Editing an antibody Fv against a bacterial hemerythrin-like domain-containing protein

Target sequence: MKKGKLQELADSSHAQSAHSVVKLLVADHDLMRTLMDEVKSQKATPAKQKLAFKELKRTVQSHVKAEESTFLTLIEHHPKFEDRALEGYEEHRVHETILSGITHVREETRQIQQMKVFCEILEHHLDEEEEYLFPRFKKYAALSTRRKIGRRFLKVRKRTDTMSKKRGAARFS

Starting antibody: VH: QVQLVQSGAEVKKPGASVKVSCKASGYTYTNLQFHWVRQAPGQGLEYMGWIILHYDVTNYAQKFQGRVTMTRDTSISTVYMEVRRLRSDDTAVYYCATQYGYGDVWGQGTLVTVSS VL: DIVMTQSPSSLSASVGDRVTITCRASQNSSKRLHWYQHEPGKAPKLLIYAADKLAGGVTSRFSGSGSGTDFTLTISTLQPEDFATYYCLQKHESDATFGGGTKVDIK

A model of the two together, with the target as the first chain:
Amino acid sequence: MKKGKLQELADSSHAQSAHSVVKLLVADHDLMRTLMDEVKSQKATPAKQKLAFKELKRTVQSHVKAEESTFLTLIEHHPKFEDRALEGYEEHRVHETILSGITHVREETRQIQQMKVFCEILEHHLDEEEEYLFPRFKKYAALSTRRKIGRRFLKVRKRTDTMSKKRGAARFS
Amino acid sequence: QVQLVQSGAEVKKPGASVKVSCKASGYTYTNLQFHWVRQAPGQGLEYMGWIILHYDVTNYAQKFQGRVTMTRDTSISTVYMEVRRLRSDDTAVYYCATQYGYGDVWGQGTLVTVSS
Amino acid sequence: DIVMTQSPSSLSASVGDRVTITCRASQNSSKRLHWYQHEPGKAPKLLIYAADKLAGGVTSRFSGSGSGTDFTLTISTLQPEDFATYYCLQKHESDATFGGGTKVDIK
Repeated sequence: MKKGKLQELADSSHAQSAHSVVKLLVADHDLMRTLMDEVKSQKATPAKQKLAFKELKRTVQSHVKAEESTFLTLIEHHPKFEDRALEGYEEHRVHETILSGITHVREETRQIQQMKVFCEILEHHLDEEEEYLFPRFKKYAALSTRRKIGRRFLKVRKRTDTMSKKRGAARFS
Repeated sequence: QVQLVQSGAEVKKPGASVKVSCKASGYTYTNLQFHWVRQAPGQGLEYMGWIILHYDVTNYAQKFQGRVTMTRDTSISTVYMEVRRLRSDDTAVYYCATQYGYGDVWGQGTLVTVSS
Repeated sequence: DIVMTQSPSSLSASVGDRVTITCRASQNSSKRLHWYQHEPGKAPKLLIYAADKLAGGVTSRFSGSGSGTDFTLTISTLQPEDFATYYCLQKHESDATFGGGTKVDIK
């Protein structure tokens, strides 16, 4: 496998050919894991943990919208993937419920512990996709199909990420 | 292609500070995590910490806590790593790196020499 | 702090040999251990991530195994281009630490 994901993002022609949806999904998972490490860190201050969690929540929300509207909607009617896709949608609803509940917790120590529990639940979900769903999908779908879905995923991901940032301070440059 | 271009070599005296830049090109959005790694002459690789370009979230290895600051300027796709209160044992080649697909993309390295 | 014990620190081997390098972590890292190849004057190259997953573009004669505290990098049939220094990198929460390195020299 050759590197090419961010190359495609810089060059218009390479962007179309470089980005498999699986590579883009895994890149988001890697970003989430980095943020989860900070949330779970025994050395981080509560302020750093909360900042990391805020960005994790934004990342998860943008990722879920893009994944559901491009990848999951494509595979949800296929006999080989229907059960995994439905499970994915339901797990996303569970994640949303947990995230909402954490937002309402006022005691700092309890809130941080709930953030850590969410990270454990999310990590399991990411691991299962990477271990079972993505390899099976790669066997089923040709690279050209994965790149077509990848272009759609990236378009949605950029749009939802921009909308989230208009509520916050940071922007793409 | 994603490329990481670092600032040029520097010579500094003990007690000074150095700020190395790492400019990324060949990408259109900022879900990149940048790592800083150094190698002193005759030594192994030493991990320094990370910064996420898009989200101003950083982490420093314990050895560097309090002496290293990583910052970013998203408008020019650049991350910075600053080492303060330099000592002679900070002489090293400093690398920035990022994950890209199933492999790493590394800058060319920046030699920082600390001598009297 | 994470302490990584990488062994051996050096070894001599011939082309065609099977080479085994180990890392032991002072803390359980689950599968969060990565292996890098490094030649002087070049940037490090990722070989194995998440203990046992092959990085893109890396030949399958490299393999990794282990979880928890004990991890192994294996080169099944050593080739001339494999003479380099190998490092493990352990991640535990937000911390990351390289092992001391294993220099693989031609016999």

The site on this hemerythrin-like protein is mostly helical. At the start, VH covers target Leu31, Thr34, Leu35 and Glu38 and reaches Leu154 and Lys158, while VL meets target Asp37, Glu38 and the loop from Ser41 to Lys43. Antibody residues are marked VH or VL, and numbering is sequential along each chain. All structures and binding effects here are computed, not measured, and may be mistaken. Each candidate is compared with the parent sequence, the best design so far.

1. What happens on changing VL aspartate 95 to lysine? In CDR-L3, the aspartate forms a salt bridge with target Lys43.

Prediction: The candidate is predicted to bind worse, and the parent sequence stays. The lysine's contacts cannot be modelled reliably, but it probably replaces an attraction with repulsion between positive charges.

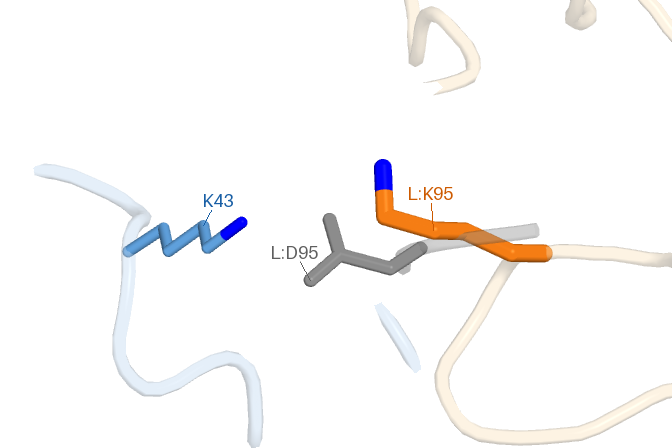
VL aspartate 95 to lysine beside target Lys43, with the old side chain gray, the new one orange and the target blue. Throughout, dashed lines are the polar contacts of just the one model drawn; the text follows the consensus of the predictions, so the two can differ.

2. What about VL arginine 32 to tyrosine? This CDR-L1 arginine makes a salt bridge with target Asp37.

Prediction: A predicted loss, so arginine remains. The modelled arrangement is too uncertain to describe, though giving up the charge pair is a plausible cause.

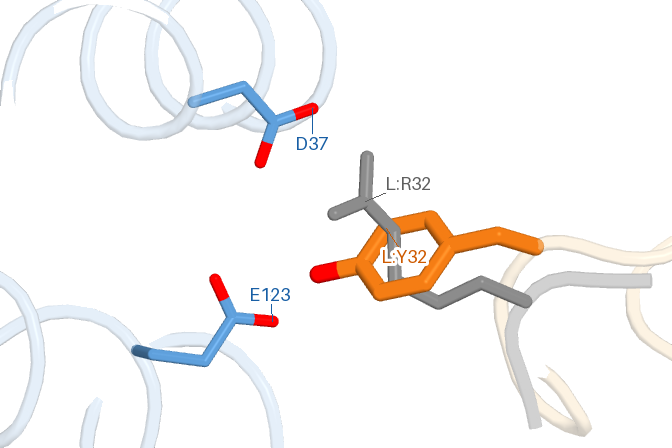
VL arginine 32 to tyrosine, with target Asp37 and Glu123.

3. How does VH asparagine 31 to glutamate fare? The asparagine, in CDR-H1, rests against target Leu31.

Prediction: It is predicted to bind better and becomes the parent sequence. Glutamate keeps the Leu31 contact but lies near the similarly charged target Asp161, so its own contacts do not explain the gain. New hydrogen bonds elsewhere may contribute: VH Gln33 to the backbone of target Asp30, and VH Tyr100 to target His19.

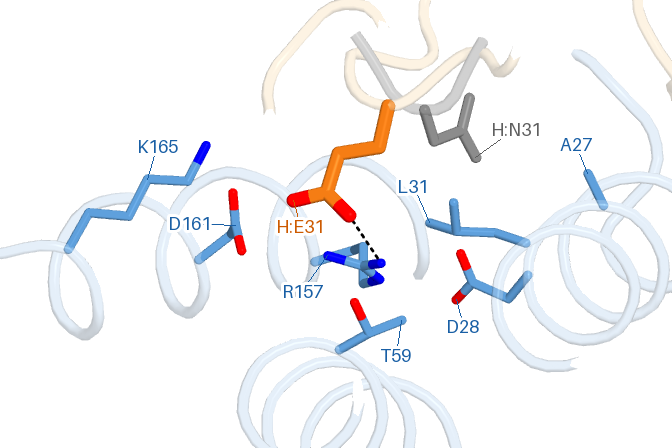
VH asparagine 31 to glutamate, with target residues including Leu31, Arg157 and Asp161.

4. What follows from VH glutamine 33 to serine? This CDR-H1 glutamine lies against target Thr34 and hydrogen-bonds to it and to the Asp30 backbone.

Prediction: A predicted gain, and the edit is carried forward. Serine keeps both Thr34 interactions without the Asp30 bond. VH Tyr27 now meets target His19 and VH Tyr100 meets target Ala27, while VH Glu31 leaves target Leu31. A smaller side chain may let the neighboring loops settle closer.

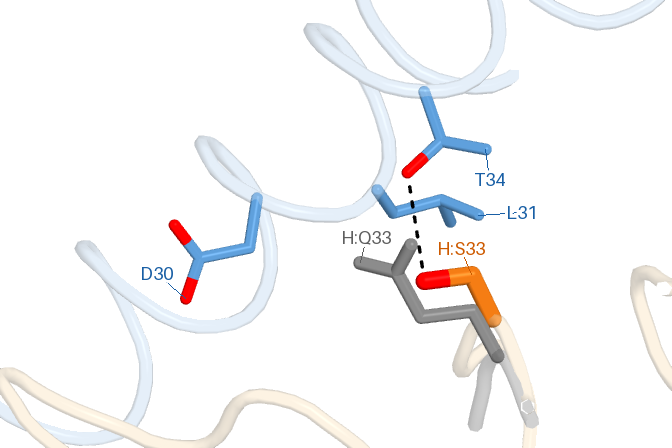
VH glutamine 33 to serine, with target Asp30, Leu31 and Thr34.

5. What does VL glutamate 93 to asparagine do? From CDR-L3, the glutamate contacts target Lys40 and Ser41 and hydrogen-bonds to the Gln42 backbone.

Prediction: This candidate is predicted to bind worse and is set aside. Asparagine only grazes those three residues, probably because it is too short. VH Glu31 regains target Leu31, apparently without compensating.

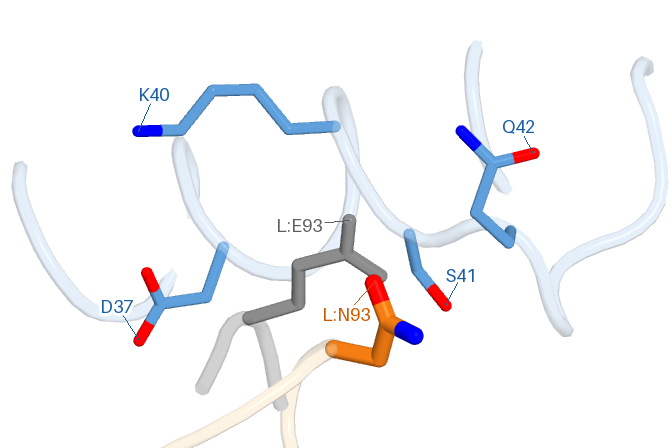
VL glutamate 93 to asparagine, with target Asp37, Lys40, Ser41 and Gln42.

6. And VH threonine 28 to valine? This CDR-H1 threonine has no consistent contact with the target.

Prediction: The result is a predicted loss, so threonine stays. Valine touches target His19, Leu24 and Leu154, but VH Tyr27 loses its hold on His19. The new nonpolar contacts may displace a more useful aromatic one.

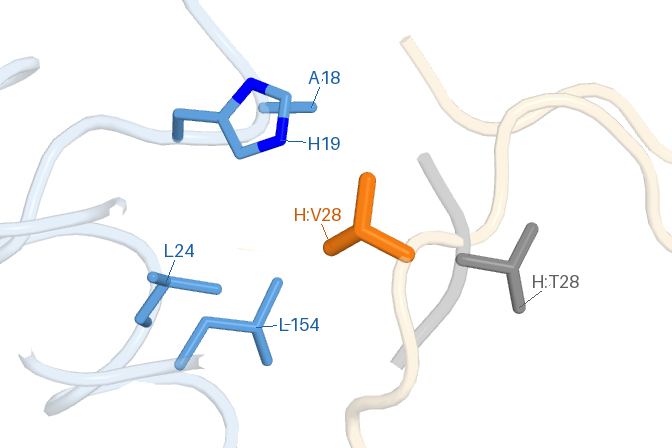
VH threonine 28 to valine, with target Ala18, His19, Leu24 and Leu154.

7. How does VL arginine 32 to tyrosine behave in the current parent sequence? The arginine still pairs with target Asp37.

Prediction: It is predicted to bind far worse and is dropped. Tyrosine merely brushes target Glu123, and the antibody shifts on the target. The salt bridge may help hold VL in position.

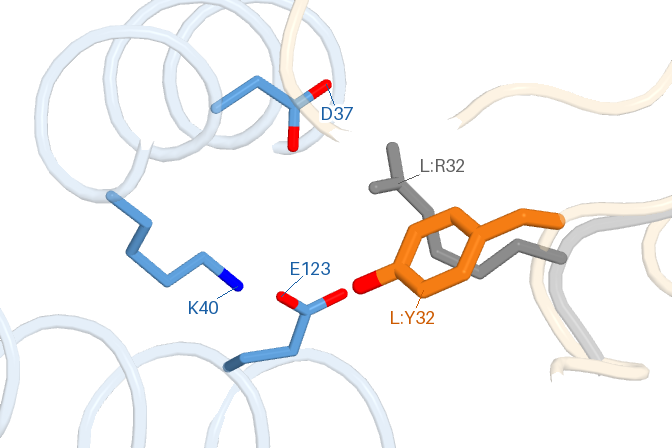
VL arginine 32 to tyrosine, with target Asp37, Lys40 and Glu123.

8. What comes of VH serine 33 to tyrosine? The serine sits against target Thr34 and hydrogen-bonds to it.

Prediction: A large predicted loss leaves serine in place. Tyrosine contacts target Asp30, Leu31 and Thr34 without that bond, and the antibody moves. VL Ser94 gains a hydrogen bond to target Ser41, but VH Tyr27 and Tyr100 both lose target His19. The ring is probably too bulky here.

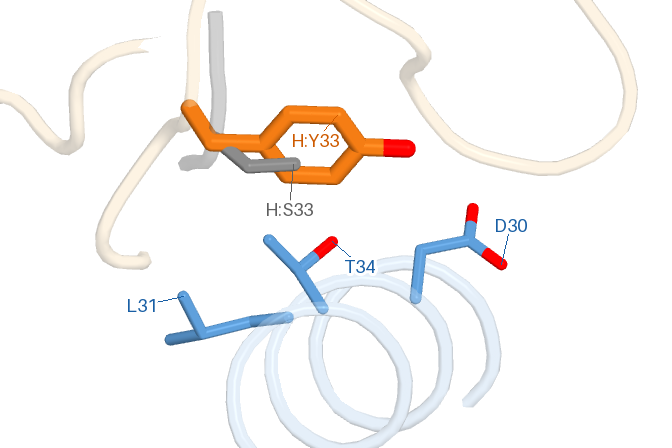
VH serine 33 to tyrosine, with target Asp30, Leu31 and Thr34.

9. What is the effect of VH tyrosine 29 to glutamate? This CDR-H1 ring lies against target Leu154 and Arg157, hydrogen-bonding to the latter.

Prediction: Predicted binding is about unchanged, and the parent sequence stands. Glutamate instead forms a salt bridge with target Lys158, seemingly an even exchange.

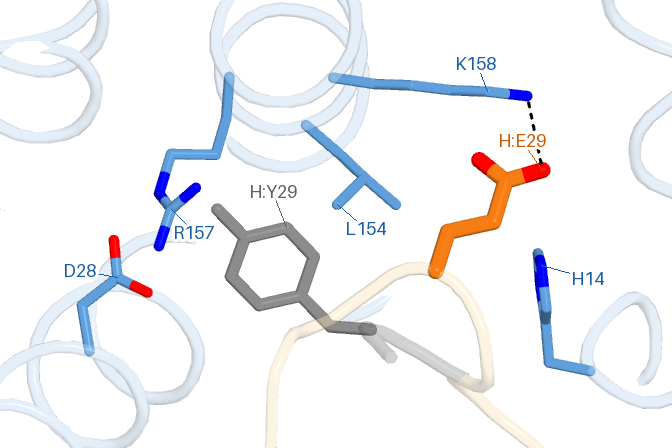
VH tyrosine 29 to glutamate, with target residues including Leu154, Arg157 and Lys158.

10. How about VH tyrosine 100 to glutamate? In CDR-H3, the tyrosine touches target His19, Lys23 and Ala27 and hydrogen-bonds to His19.

Prediction: The candidate is predicted to bind worse, so tyrosine is retained. Glutamate forms a salt bridge with target Lys23, and VH His54 gains a hydrogen bond to target Lys165. These probably cannot replace the ring's broad contact and two other lost links, VH Ser33 to target Thr34 and VL Asp1 to target Lys43.

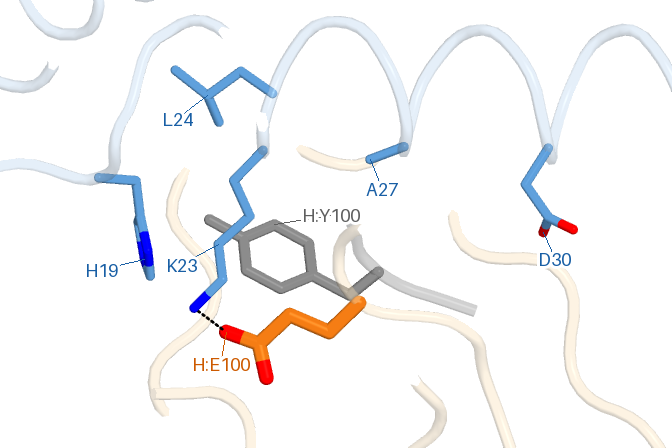
VH tyrosine 100 to glutamate, with target residues including His19, Lys23 and Ala27.

11. What happens with VH histidine 54 to alanine? In the parent sequence, this CDR-H2 histidine has no stable target partner.

Prediction: No clear change is predicted, and histidine stays. Alanine only skims target Arg58, while VH Tyr102 gains a hydrogen bond to the backbone of target Glu130. The histidine seems to contribute little in this setting.

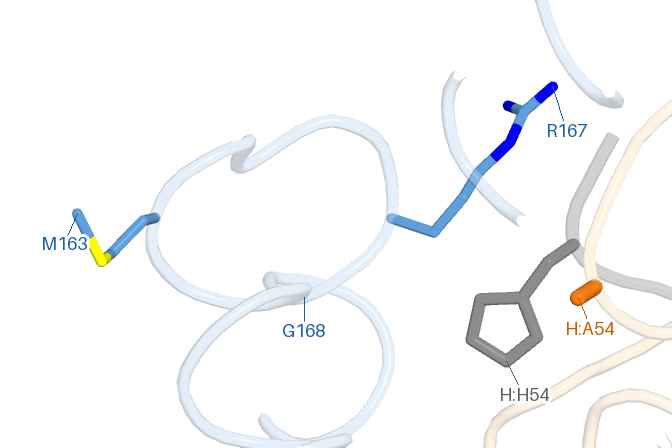
VH histidine 54 to alanine, with target Met163, Arg167 and Gly168.

12. How does VH tryptophan 50 to tyrosine compare? The CDR-H2 tryptophan covers target Thr34 and Glu38.

Prediction: This is a predicted loss and is not kept. Tyrosine still touches Thr34 and hydrogen-bonds to Glu38, but VL Ser94 loses its bonds to that glutamate, and nearby VH contacts rearrange. The larger ring may better support the junction where both chains meet the helix.

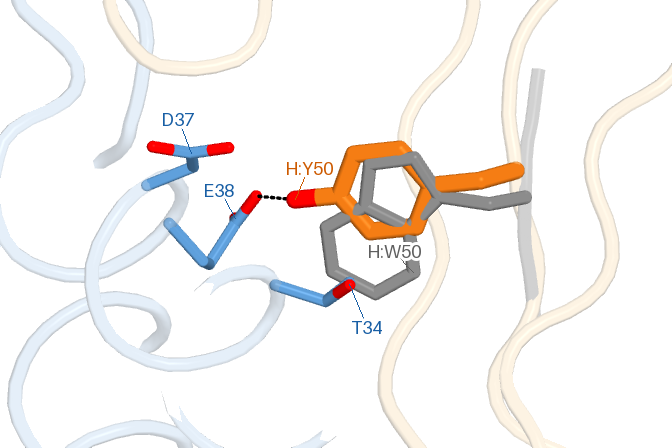
VH tryptophan 50 to tyrosine, with target Thr34, Asp37 and Glu38.

13. What of VL arginine 32 to serine? The arginine's partner remains target Asp37.

Prediction: The serine version is predicted to bind worse and is discarded. It makes no lasting target contact, although VL Lys31 gains a salt bridge with target Asp127. Together with the tyrosine results, this suggests that the position needs a long, positive side chain.

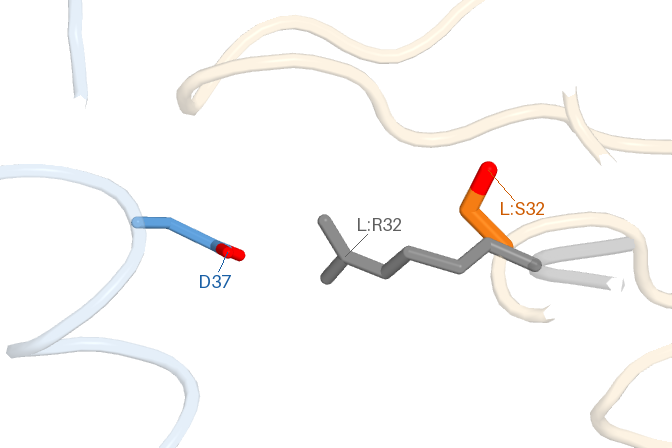
VL arginine 32 to serine, with target Asp37.

14. What does VH valine 57 to leucine bring? This CDR-H2 valine nestles against target Leu35 and Leu51.

Prediction: A predicted gain makes this the parent sequence. Leucine keeps only Leu51, so its own contacts offer little explanation. The benefit may come from hydrogen bonds gained elsewhere, VH His54 to target Lys165 and VH Tyr102 to the backbone of target Glu130.

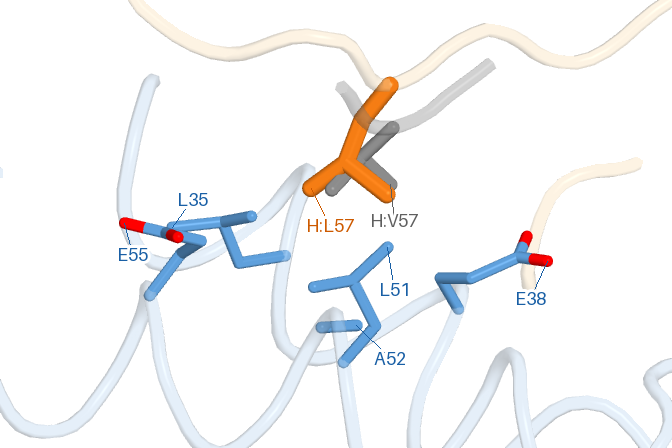
VH valine 57 to leucine, with target residues including Leu35, Leu51 and Ala52.

15. What results from VH tyrosine 55 to serine? The CDR-H2 tyrosine contacts target Leu35, Glu55 and Arg58 and hydrogen-bonds to Thr59.

Prediction: It is predicted to bind better, and the edit is kept. Serine hardly reaches target Glu55, but VH His54 leaves target Lys165 to rest on Leu31 and hydrogen-bond to Glu55. Removing the ring may make room for the histidine. That apparently outweighs VH Ile52 losing target Thr34 and VH Glu31 approaching the like charge of target Glu55.

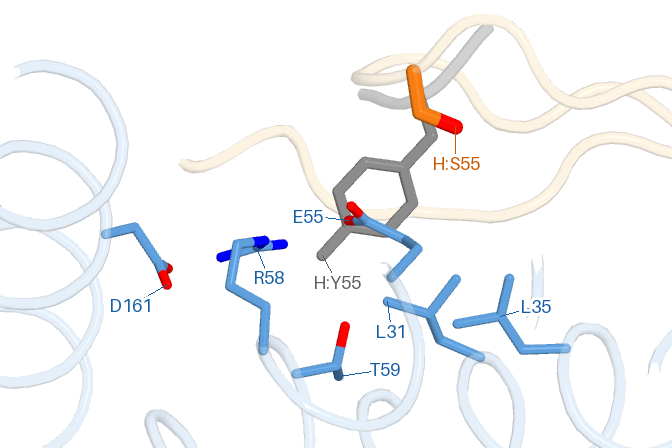
VH tyrosine 55 to serine, with target residues including Leu35, Glu55, Arg58 and Thr59.

The best design carries four VH edits: asparagine 31 to glutamate, glutamine 33 to serine, tyrosine 55 to serine and valine 57 to leucine. It is predicted to bind far better than the start, and its interface is modelled with confidence.

Final antibody: VH: QVQLVQSGAEVKKPGASVKVSCKASGYTYTELSFHWVRQAPGQGLEYMGWIILHSDLTNYAQKFQGRVTMTRDTSISTVYMEVRRLRSDDTAVYYCATQYGYGDVWGQGTLVTVSS VL: DIVMTQSPSSLSASVGDRVTITCRASQNSSKRLHWYQHEPGKAPKLLIYAADKLAGGVTSRFSGSGSGTDFTLTISTLQPEDFATYYCLQKHESDATFGGGTKVDIK

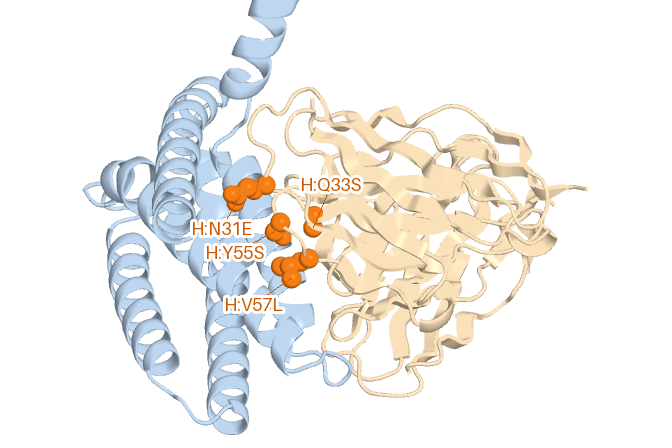
The final complex, with the target pale blue, the antibody pale orange and the side chains that differ from the start as orange spheres.

What does this target want from a binder? At the center, the predictions favor small, polar VH Ser33 and broad, aromatic VH Trp50 over target Thr34. Nonpolar VH Ile52 and Leu57 cover target Leu31, Leu35 and Leu51. Serine is favored over tyrosine at VH 55, probably letting VH His54 bond to target Glu55 and Arg58. In the final model, VH Glu31 pairs with target Arg58 and Arg157 despite acidic neighbors, and the rings of VH Tyr27 and Tyr100 hold target His19.

On VL, the predictions favor positive Arg32 opposite target Asp37, negative Asp95 opposite target Lys43, and the reach of Glu93 toward the target Gln42 backbone. They argue against removing or reversing those charges, putting a bulky ring at VH 33, shrinking the ring at VH 50, or trading the aromatic contacts on target His19 for new contacts nearby.